Mutations in a minibinder against phosphoglycerate mutase

A histidine, flanked on its helix by a valine and a tyrosine, lay at the heart of the site on the target, a phosphoglycerate mutase from unclassified Xanthomonadaceae. All structures and binding outcomes described here were predicted, and none was measured.

Target sequence: MQHLILIRHAHALTATVGQADFDRELSTPGISEARSTGQWLQQQAWQADIVLTSPARRTRQTLDGLQAGGWSLPAAHFEPRLYEATLGMLLAAIEDAVQAQPTARSLAVIAHNPGLEYLLVHLSDTGTLRWQGMPTAAAAVLRLNENMPLLAPGSATITGFHVP

Starting binder: QPRLFMTADKFRKMMRLFARNGPDAYEEALDLFGDDDDEDVEEGLKYLLEEFRNASPEDRRVYRRYYLPD

Predicted complex (target, then binder):
């Protein structure tokens, strides 16, 4: 595995009375954010051999927006463990996906904060790195150090970052 | 939800304490890192406390594997 692409879902509406959090939808600005991020990923020629997404409505709509922006993707894997995932759940889900497809070179993850922000800090090879966070629909492109164990602390370099 | 503004080095040191001691690491971590005059460090520590209070057995194994090698 050479690249990991981390994507926070786009801006979502607050839940209405009786609406489950899982079912919250993207706002109109959120749909535009997801499209912008998809356009940037395509323009930079980033590819994903595997797509993992949270099954929440807002992450699925973010995936749809990424594709509408022009980012050509394989069929997504809907991974229940990614819904509001902890750092531990993110690490486990990514490990399993890489093990299931050992020839894959790039993995995209569409998920939620704060787990994604902690995953970035966990992976970053820049010990003095300070993060302002991952805004909605932000994409972080990580190059994995293949001389280190998969997902080891400090095993990735941030090579791209987009805020729509 | 809290934003993490601490350095990656501080985050890893805190993760090692929590992986070793679970939620009981909070007071030691606050004592070691809370003097930085950085309220985001305290928010990050509160997140780690909650994370380790609610950690599944699988999460605990993952955190121990990555942060306590041996």
């Amino acid at each position: 595995m050479q690249h990991l692409i981390l994507i926070r879902h786009a801006h979502a509406l607050t839940a209405t009375v009786g609406q489950a959090d899982f079912d919250r939808e993207l706002s109109t600005p959120g749909i535009s954010e997801a499209r912008s991020t998809g356009q940037w990923l395509q323009q930079q020629a980033w590819q994903a051999d595997i797509v993992l997404t949270s099954p929440a409505r807002r992450t699925r709509q973010t995936l749809d927006g990424l594709q509408a922006g022009g980012w050509s993707l394989p069929a997504a894997h809907f991974e229940p463990r990614l819904y509001e995932a902890t750092l531990g759940m993110l690490l486990a889900a990514i490990e399993d996906a890489v093990q299931a497809q050992p020839t894959a070179r790039s993995l995209a993850v569409i998920a939620h904060n704060p787990g994604l922000e902690y995953l970035l800090v966990h992976l970053s090879d820049t010990g003095t790195l300070r993060w302002q966070g991952m805004p909605t629909a932000a994409a972080a492109v990580l190059r994995l150090n293949e001389n280190m164990p998969l997902l080891a602390p400090g095993s990735a370099t941030i090579t791209g970052f987009h805020v729509p | 939800q809290p934003r993490l503004f601490m350095t990656a080095d501080k985050f890893r040191k805190m993760m090692r304490l929590f992986a070793r001691n679970g939620p009981d690491a909070y007071e030691e971590a606050l004592d070691l890192f809370g003097d930085d005059d950085d309220e985001d460090v305290e928010e990050g520590l509160k997140y780690l406390l909650e994370e380790f209070r609610n950690a599944s057995p699988e999460d605990r194994r993952v955190y121990r594997r990555y942060y306590l090698p041996d």

The binder had 70 residues; every residue numbered above 70 below belongs to the target. Initially, F11 and R12 in the binder's first helix met the target around V121 and H122, while Y63, Y66 and Y67 in its fourth helix spanned L87 to P153. Each variant was compared with the parent, the best design up to that point.

When R3F+F11Q was introduced, predicted binding went down. F3, in the N-terminal loop, gained contact with E117, Y118 and V121. However, F11 had lain against L87, Y118, V121 and H122, and glutamine kept only V121, probably a poor substitute on this largely nonpolar patch.

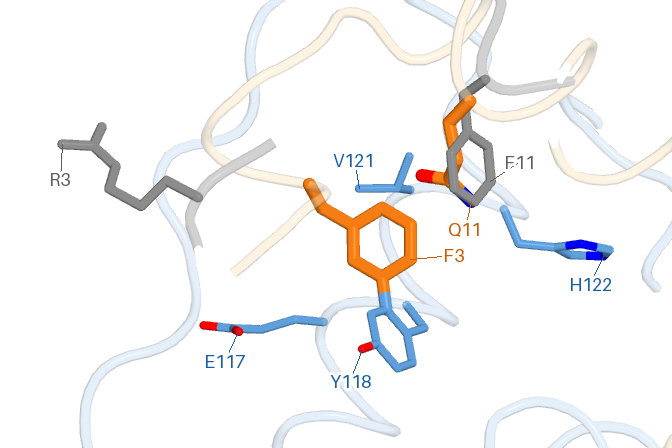
R3F+F11Q near E117, Y118, V121 and H122, with the old binder overlaid on the new pose (old side chains gray, new orange, target residues blue). These views use one predicted model apiece and draw its polar contacts as dashes; only those that persist from model to model count as bonds in the text.

Modelled binding with E51Q+V62L held about level. In the third helix, Q51 loosened the contact that glutamate had made with T86, and in the fourth, L62 rested on A92 instead of L91. These modest exchanges were not carried forward.

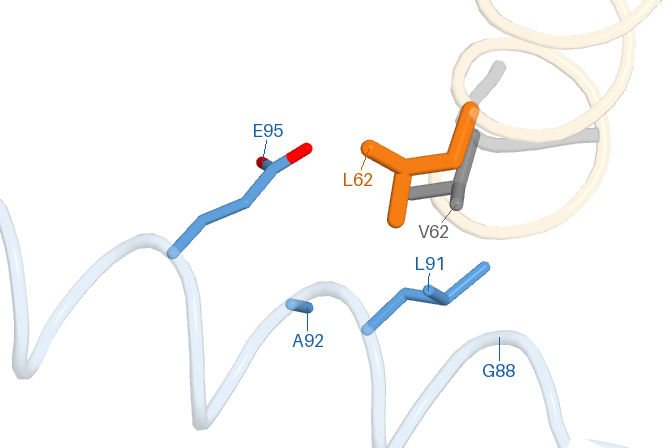
V62L near G88, L91, A92 and E95.

The model suggested that F11Y+Y66W left affinity far lower than before. Y11 lost L87. W66 reached P149 but gave up L91 and the tyrosine's hydrogen bonds to E95 and the L150 backbone. Both positions may have been sensitive to ring shape and hydroxyl placement.

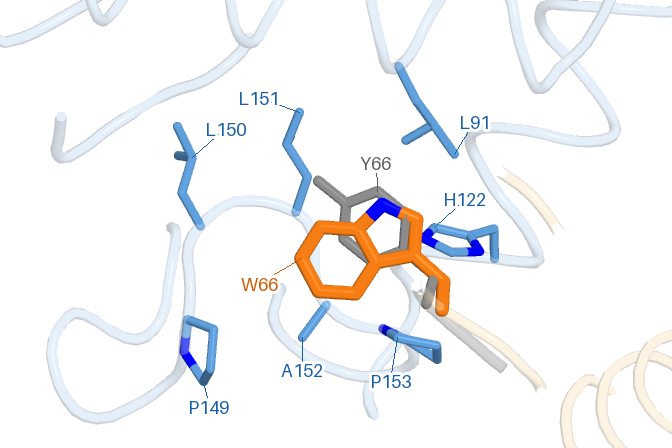
Y66W near L91, H122 and residues P149 to P153.

With F11L+E51Y, computed binding fell. Y51 settled against L87 and Y118, but L11 retained only V121 of the phenylalanine's four partners. As leucine is also nonpolar, the result hinted that position 11 needed the breadth of a ring.

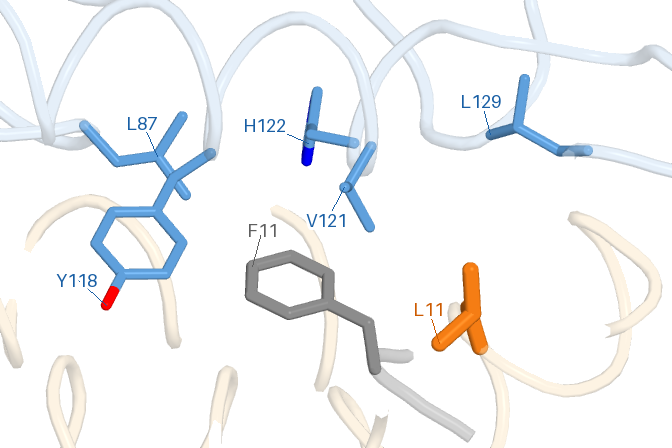
F11L near L87, Y118, V121 and H122.

Predicted binding with R12H+N54R improved, and this variant became the parent. H12 kept the arginine's hydrogen bonds to the V121 and H122 backbone and its contact with P153, lost the bond to S124, and added packing against H122. A compact polar ring may have suited this helix end. R54, in the third helix, only brushed the target around T86, and neither mutation was tested alone.

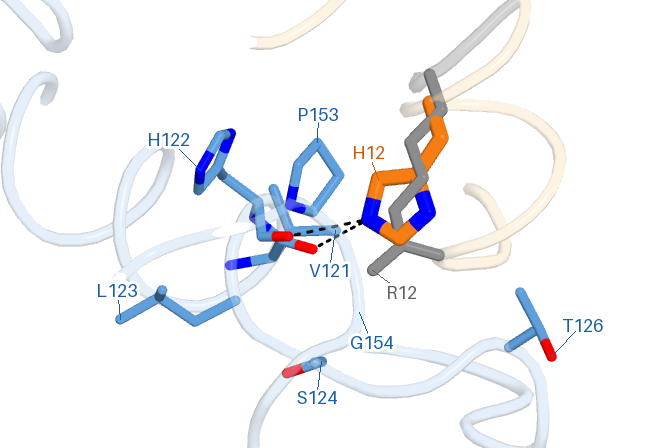
R12H near V121, H122, S124 and P153.

The model placed the affinity of Y47M+E51M above the parent's, and both third-helix mutations were kept. M47 lost the backbone-mediated hydrogen bond to Y118 and only grazed that residue. M51 stayed against Y118 without the glutamate's bond to the L87 backbone. Lost bonds did not explain a gain, but removing a charge beside nonpolar side chains may have lowered the cost of shedding water.

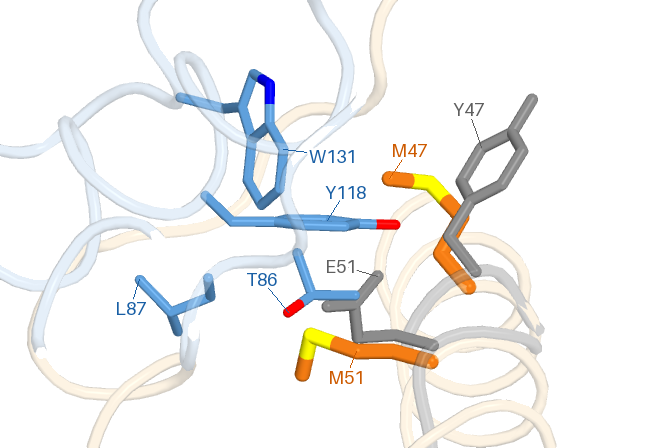
Y47M+E51M near T86, L87, Y118 and W131.

When A8L+Y66L was made, predicted binding dropped sharply. At the start of the first helix, L8 touched T126 but lost the alanine's backbone hydrogen bond to T128. L66 kept L91 and H122 while losing L151, A152, P153 and the bond to E95, apparently too short to span the pocket.

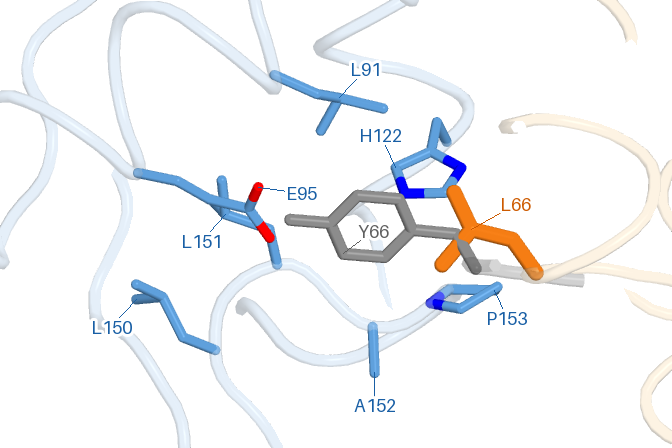
Y66L near L91, E95, H122 and residues L150 to P153.

Computed binding with R3L+M6K+M51W worsened. L3 gained packing on V121 and W131, and W51 added L87. However, K6 lost the backbone hydrogen bond that M6 had formed with W131, suggesting that pairing between the two loops counted for more than added bulk.

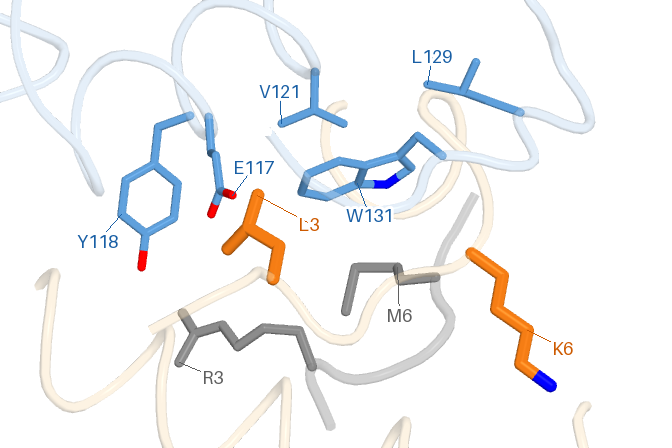
R3L+M6K near E117, V121, L129 and W131, with the old binder overlaid on the new pose.

The model indicated that L4P+F5N+M6I raised affinity, making this variant the parent. P4 packed against W131, which leucine had only skimmed. N5 kept the phenylalanine's contact with R130 and added side-chain and backbone hydrogen bonds to it. I6 preserved the backbone bond to W131 and also leaned on it, while R3 engaged W131, Q132 and G133. Proline and a branched side chain may together have steadied the loop in an extended shape.

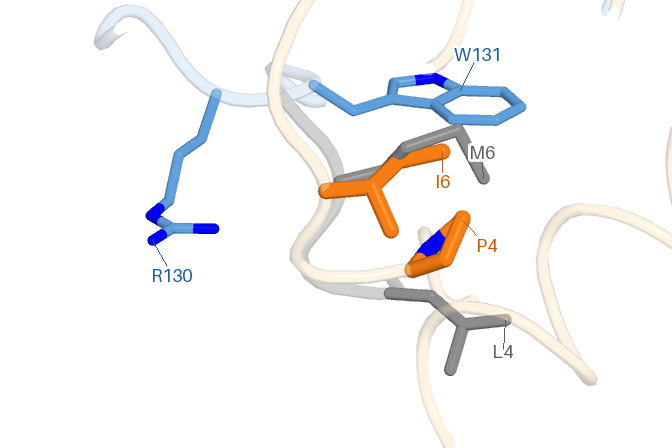
L4P+M6I beside R130 and W131.

With F11Y+M47L+Y63L, modelled binding fell steeply. Y11 lost Y118 and H122, and L47 also lost Y118. L63 still touched L87 and G88 but lacked the hydroxyl to bond with the G88 backbone. The N-terminal loop lost hydrogen bonds too, so the damage appeared widespread.

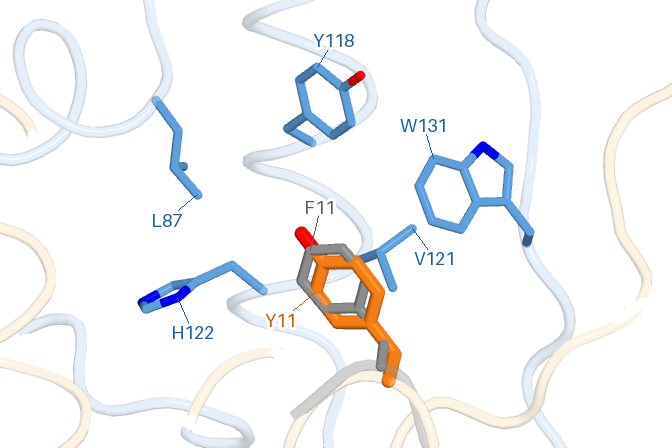
F11Y near L87, Y118, V121, H122 and W131.

Predicted binding with I6E+Y66I worsened greatly. The variant could not be placed reliably on the target, so its contacts were unknown. The mutations put a charge where I6 had met W131 and removed the ring that had lain on L91, H122 and L151; either could have been responsible.

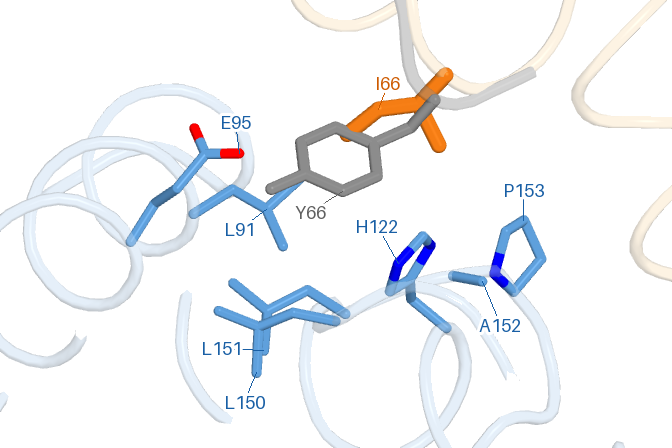
Y66I with target residues L91, E95, H122 and L150 to P153.

The model suggested that K10A+M51E left affinity lower. Neither lysine nor alanine at position 10 made a stable contact. E51 regained its bond to the L87 backbone but lost methionine's packing there, consistent with a charge being unfavorable beside L87 and Y118.

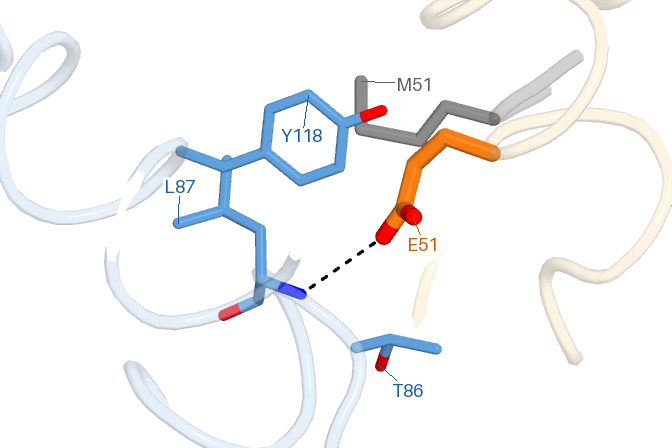
M51E near T86, L87 and Y118.

When F11L+D59E+Y66Q was introduced, computed binding declined. L11 again held only V121. E59, in the fourth helix, kept its hydrogen bond to T86 and reached G88 and M89. Q66 bonded to E95 and the backbone of L150 and A152, but these polar gains evidently did not offset the packing lost with two aromatic rings.

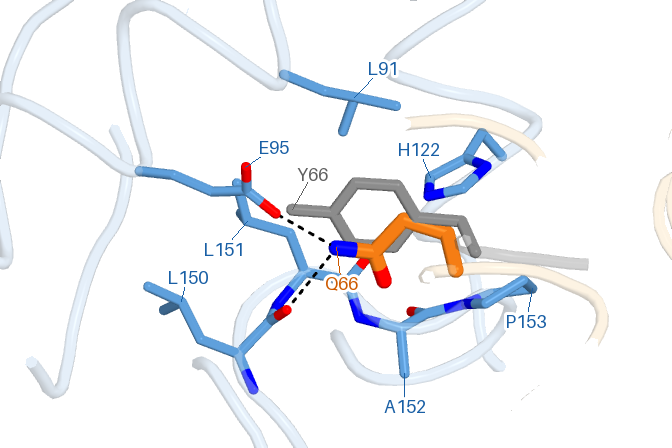
Y66Q near L91, E95, H122, L150 and A152.

Modelled binding with M51E+V62I worsened. I62 touched G88 and L91 just as valine had, whereas E51 again exchanged packing on L87 for a backbone hydrogen bond, and R3 left W131. The shared mutation in this variant and K10A+M51E pointed to the glutamate.

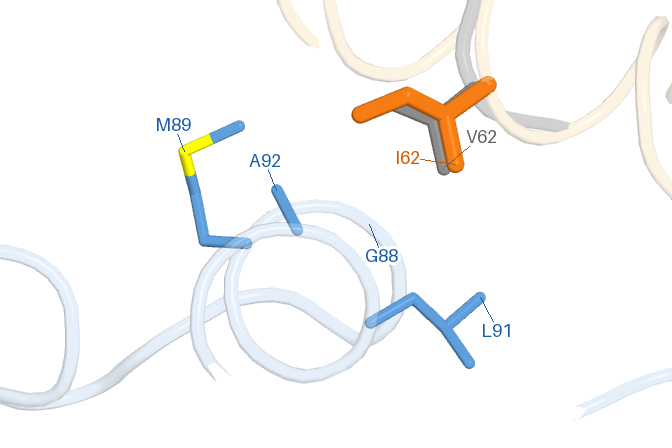
V62I near G88, M89, L91 and A92.

The model put the affinity of G44W+Y67Q far below the parent's. W44, in the third helix, reached Y118 and V121, but the N-terminal loop lost contacts with R130 and W131, perhaps through crowding. Q67 lost the tyrosine's hydrogen bond and packing with H122 and scarcely reached P153.

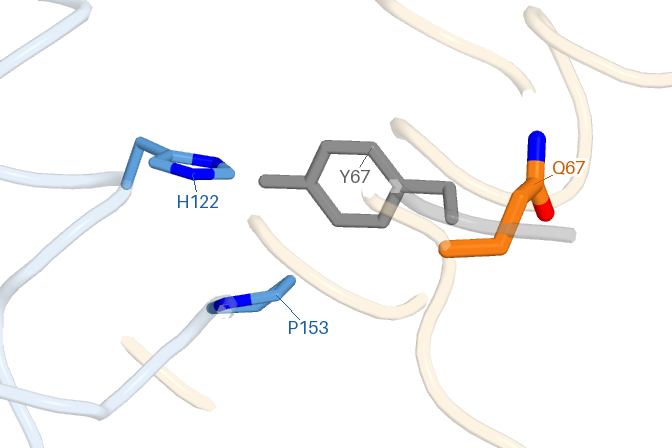
Y67Q near H122 and P153.

With P4W+H12M+M51V, predicted binding went down and the binder shifted on the target. W4 spread over V121, L129 and W131, but the shorter V51 lost L87. M12 kept only P153, lacking a side-chain donor for the backbone of V121 and H122.

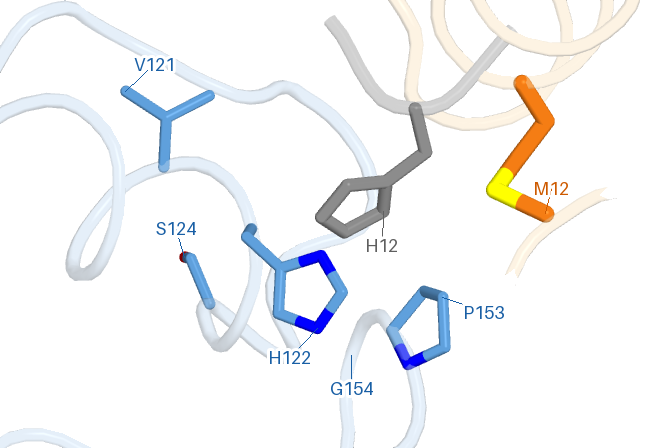
H12M near V121, H122, S124 and P153.

Computed binding with R3L+A8W+V62I weakened. L3 lost the arginine's hydrogen bond to the W131 backbone, and I62 changed no contacts. W8 covered D125 to G127 and L129, but N5 and I6 lost their backbone bonds, suggesting that the loops had been pushed apart.

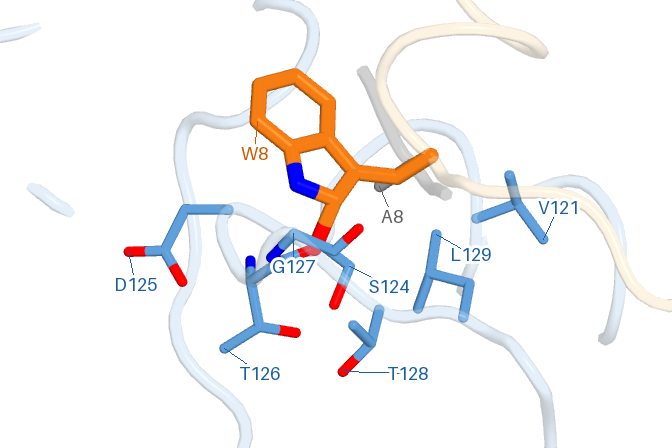
A8W near target residues S124 to L129.

The model suggested that I6Q+Y63F left affinity much lower, with the binder displaced. Q6 no longer held W131, and R3 lost it too. F63 remained on L87 and G88 but, like leucine earlier, could not hydrogen bond to the G88 backbone.

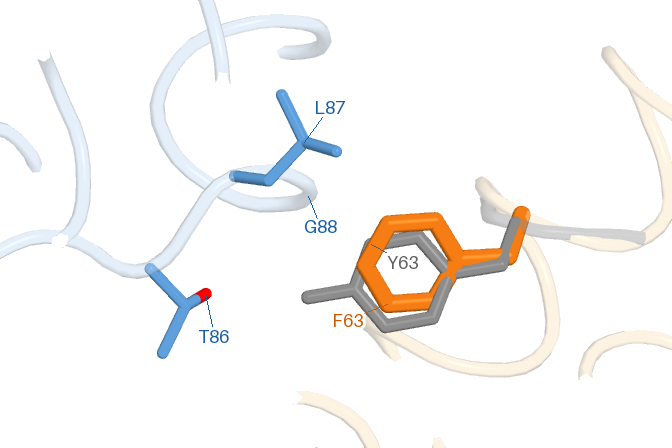
Y63F near T86, L87 and G88.

When A8N+Y67W was made, predicted binding dropped markedly. N8 added hydrogen bonds to S124, T126 and G127, and W67 kept the tyrosine's interactions with H122 and P153. R3 lost its bond to W131 and F11 lost Y118, but the contacts did not readily explain so large a decline.

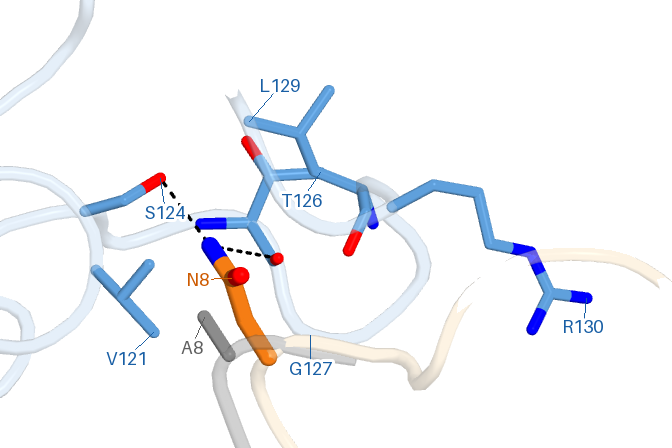
A8N near S124, T126, G127 and L129.

The best design overall carried L4P+F5N+M6I+R12H+Y47M+E51M+N54R. It was predicted to bind far better than the starting binder, with a confidently modelled interface.

Final binder: QPRPNITADKFHKMMRLFARNGPDAYEEALDLFGDDDDEDVEEGLKMLLEMFRRASPEDRRVYRRYYLPD

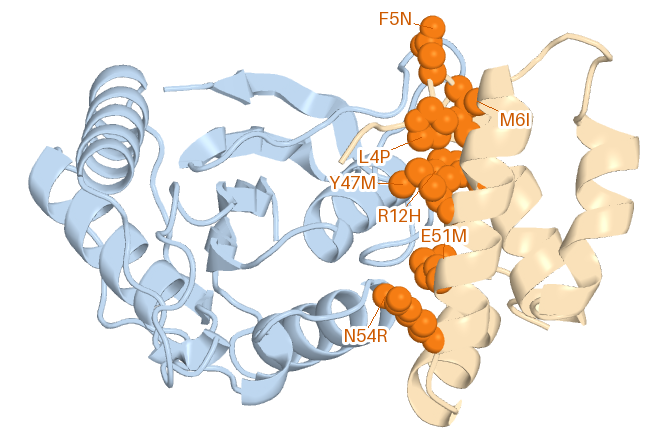
The final complex, with the target pale blue, the binder pale orange and side chains that differ from the start shown as orange spheres.

Because mutations were always combined, individual preferences remained inferences. The predictions favored an aromatic core: phenylalanine at binder position 11 against Y118, V121, H122 and W131, and tyrosines at 63, 66 and 67, which bonded to the G88 backbone, spanned L91 to L151, and bonded to H122, respectively. Around this core they favored a compact hydrogen-bond donor at 12, flexible nonpolar methionines at 47 and 51 beside Y118, and an R3, P4, N5, I6 loop running along R130 and W131. They disfavored replacing any of the four core rings, even with another aromatic, as well as polar or charged residues at 6, glutamate at 51, and larger side chains at 8 and 44.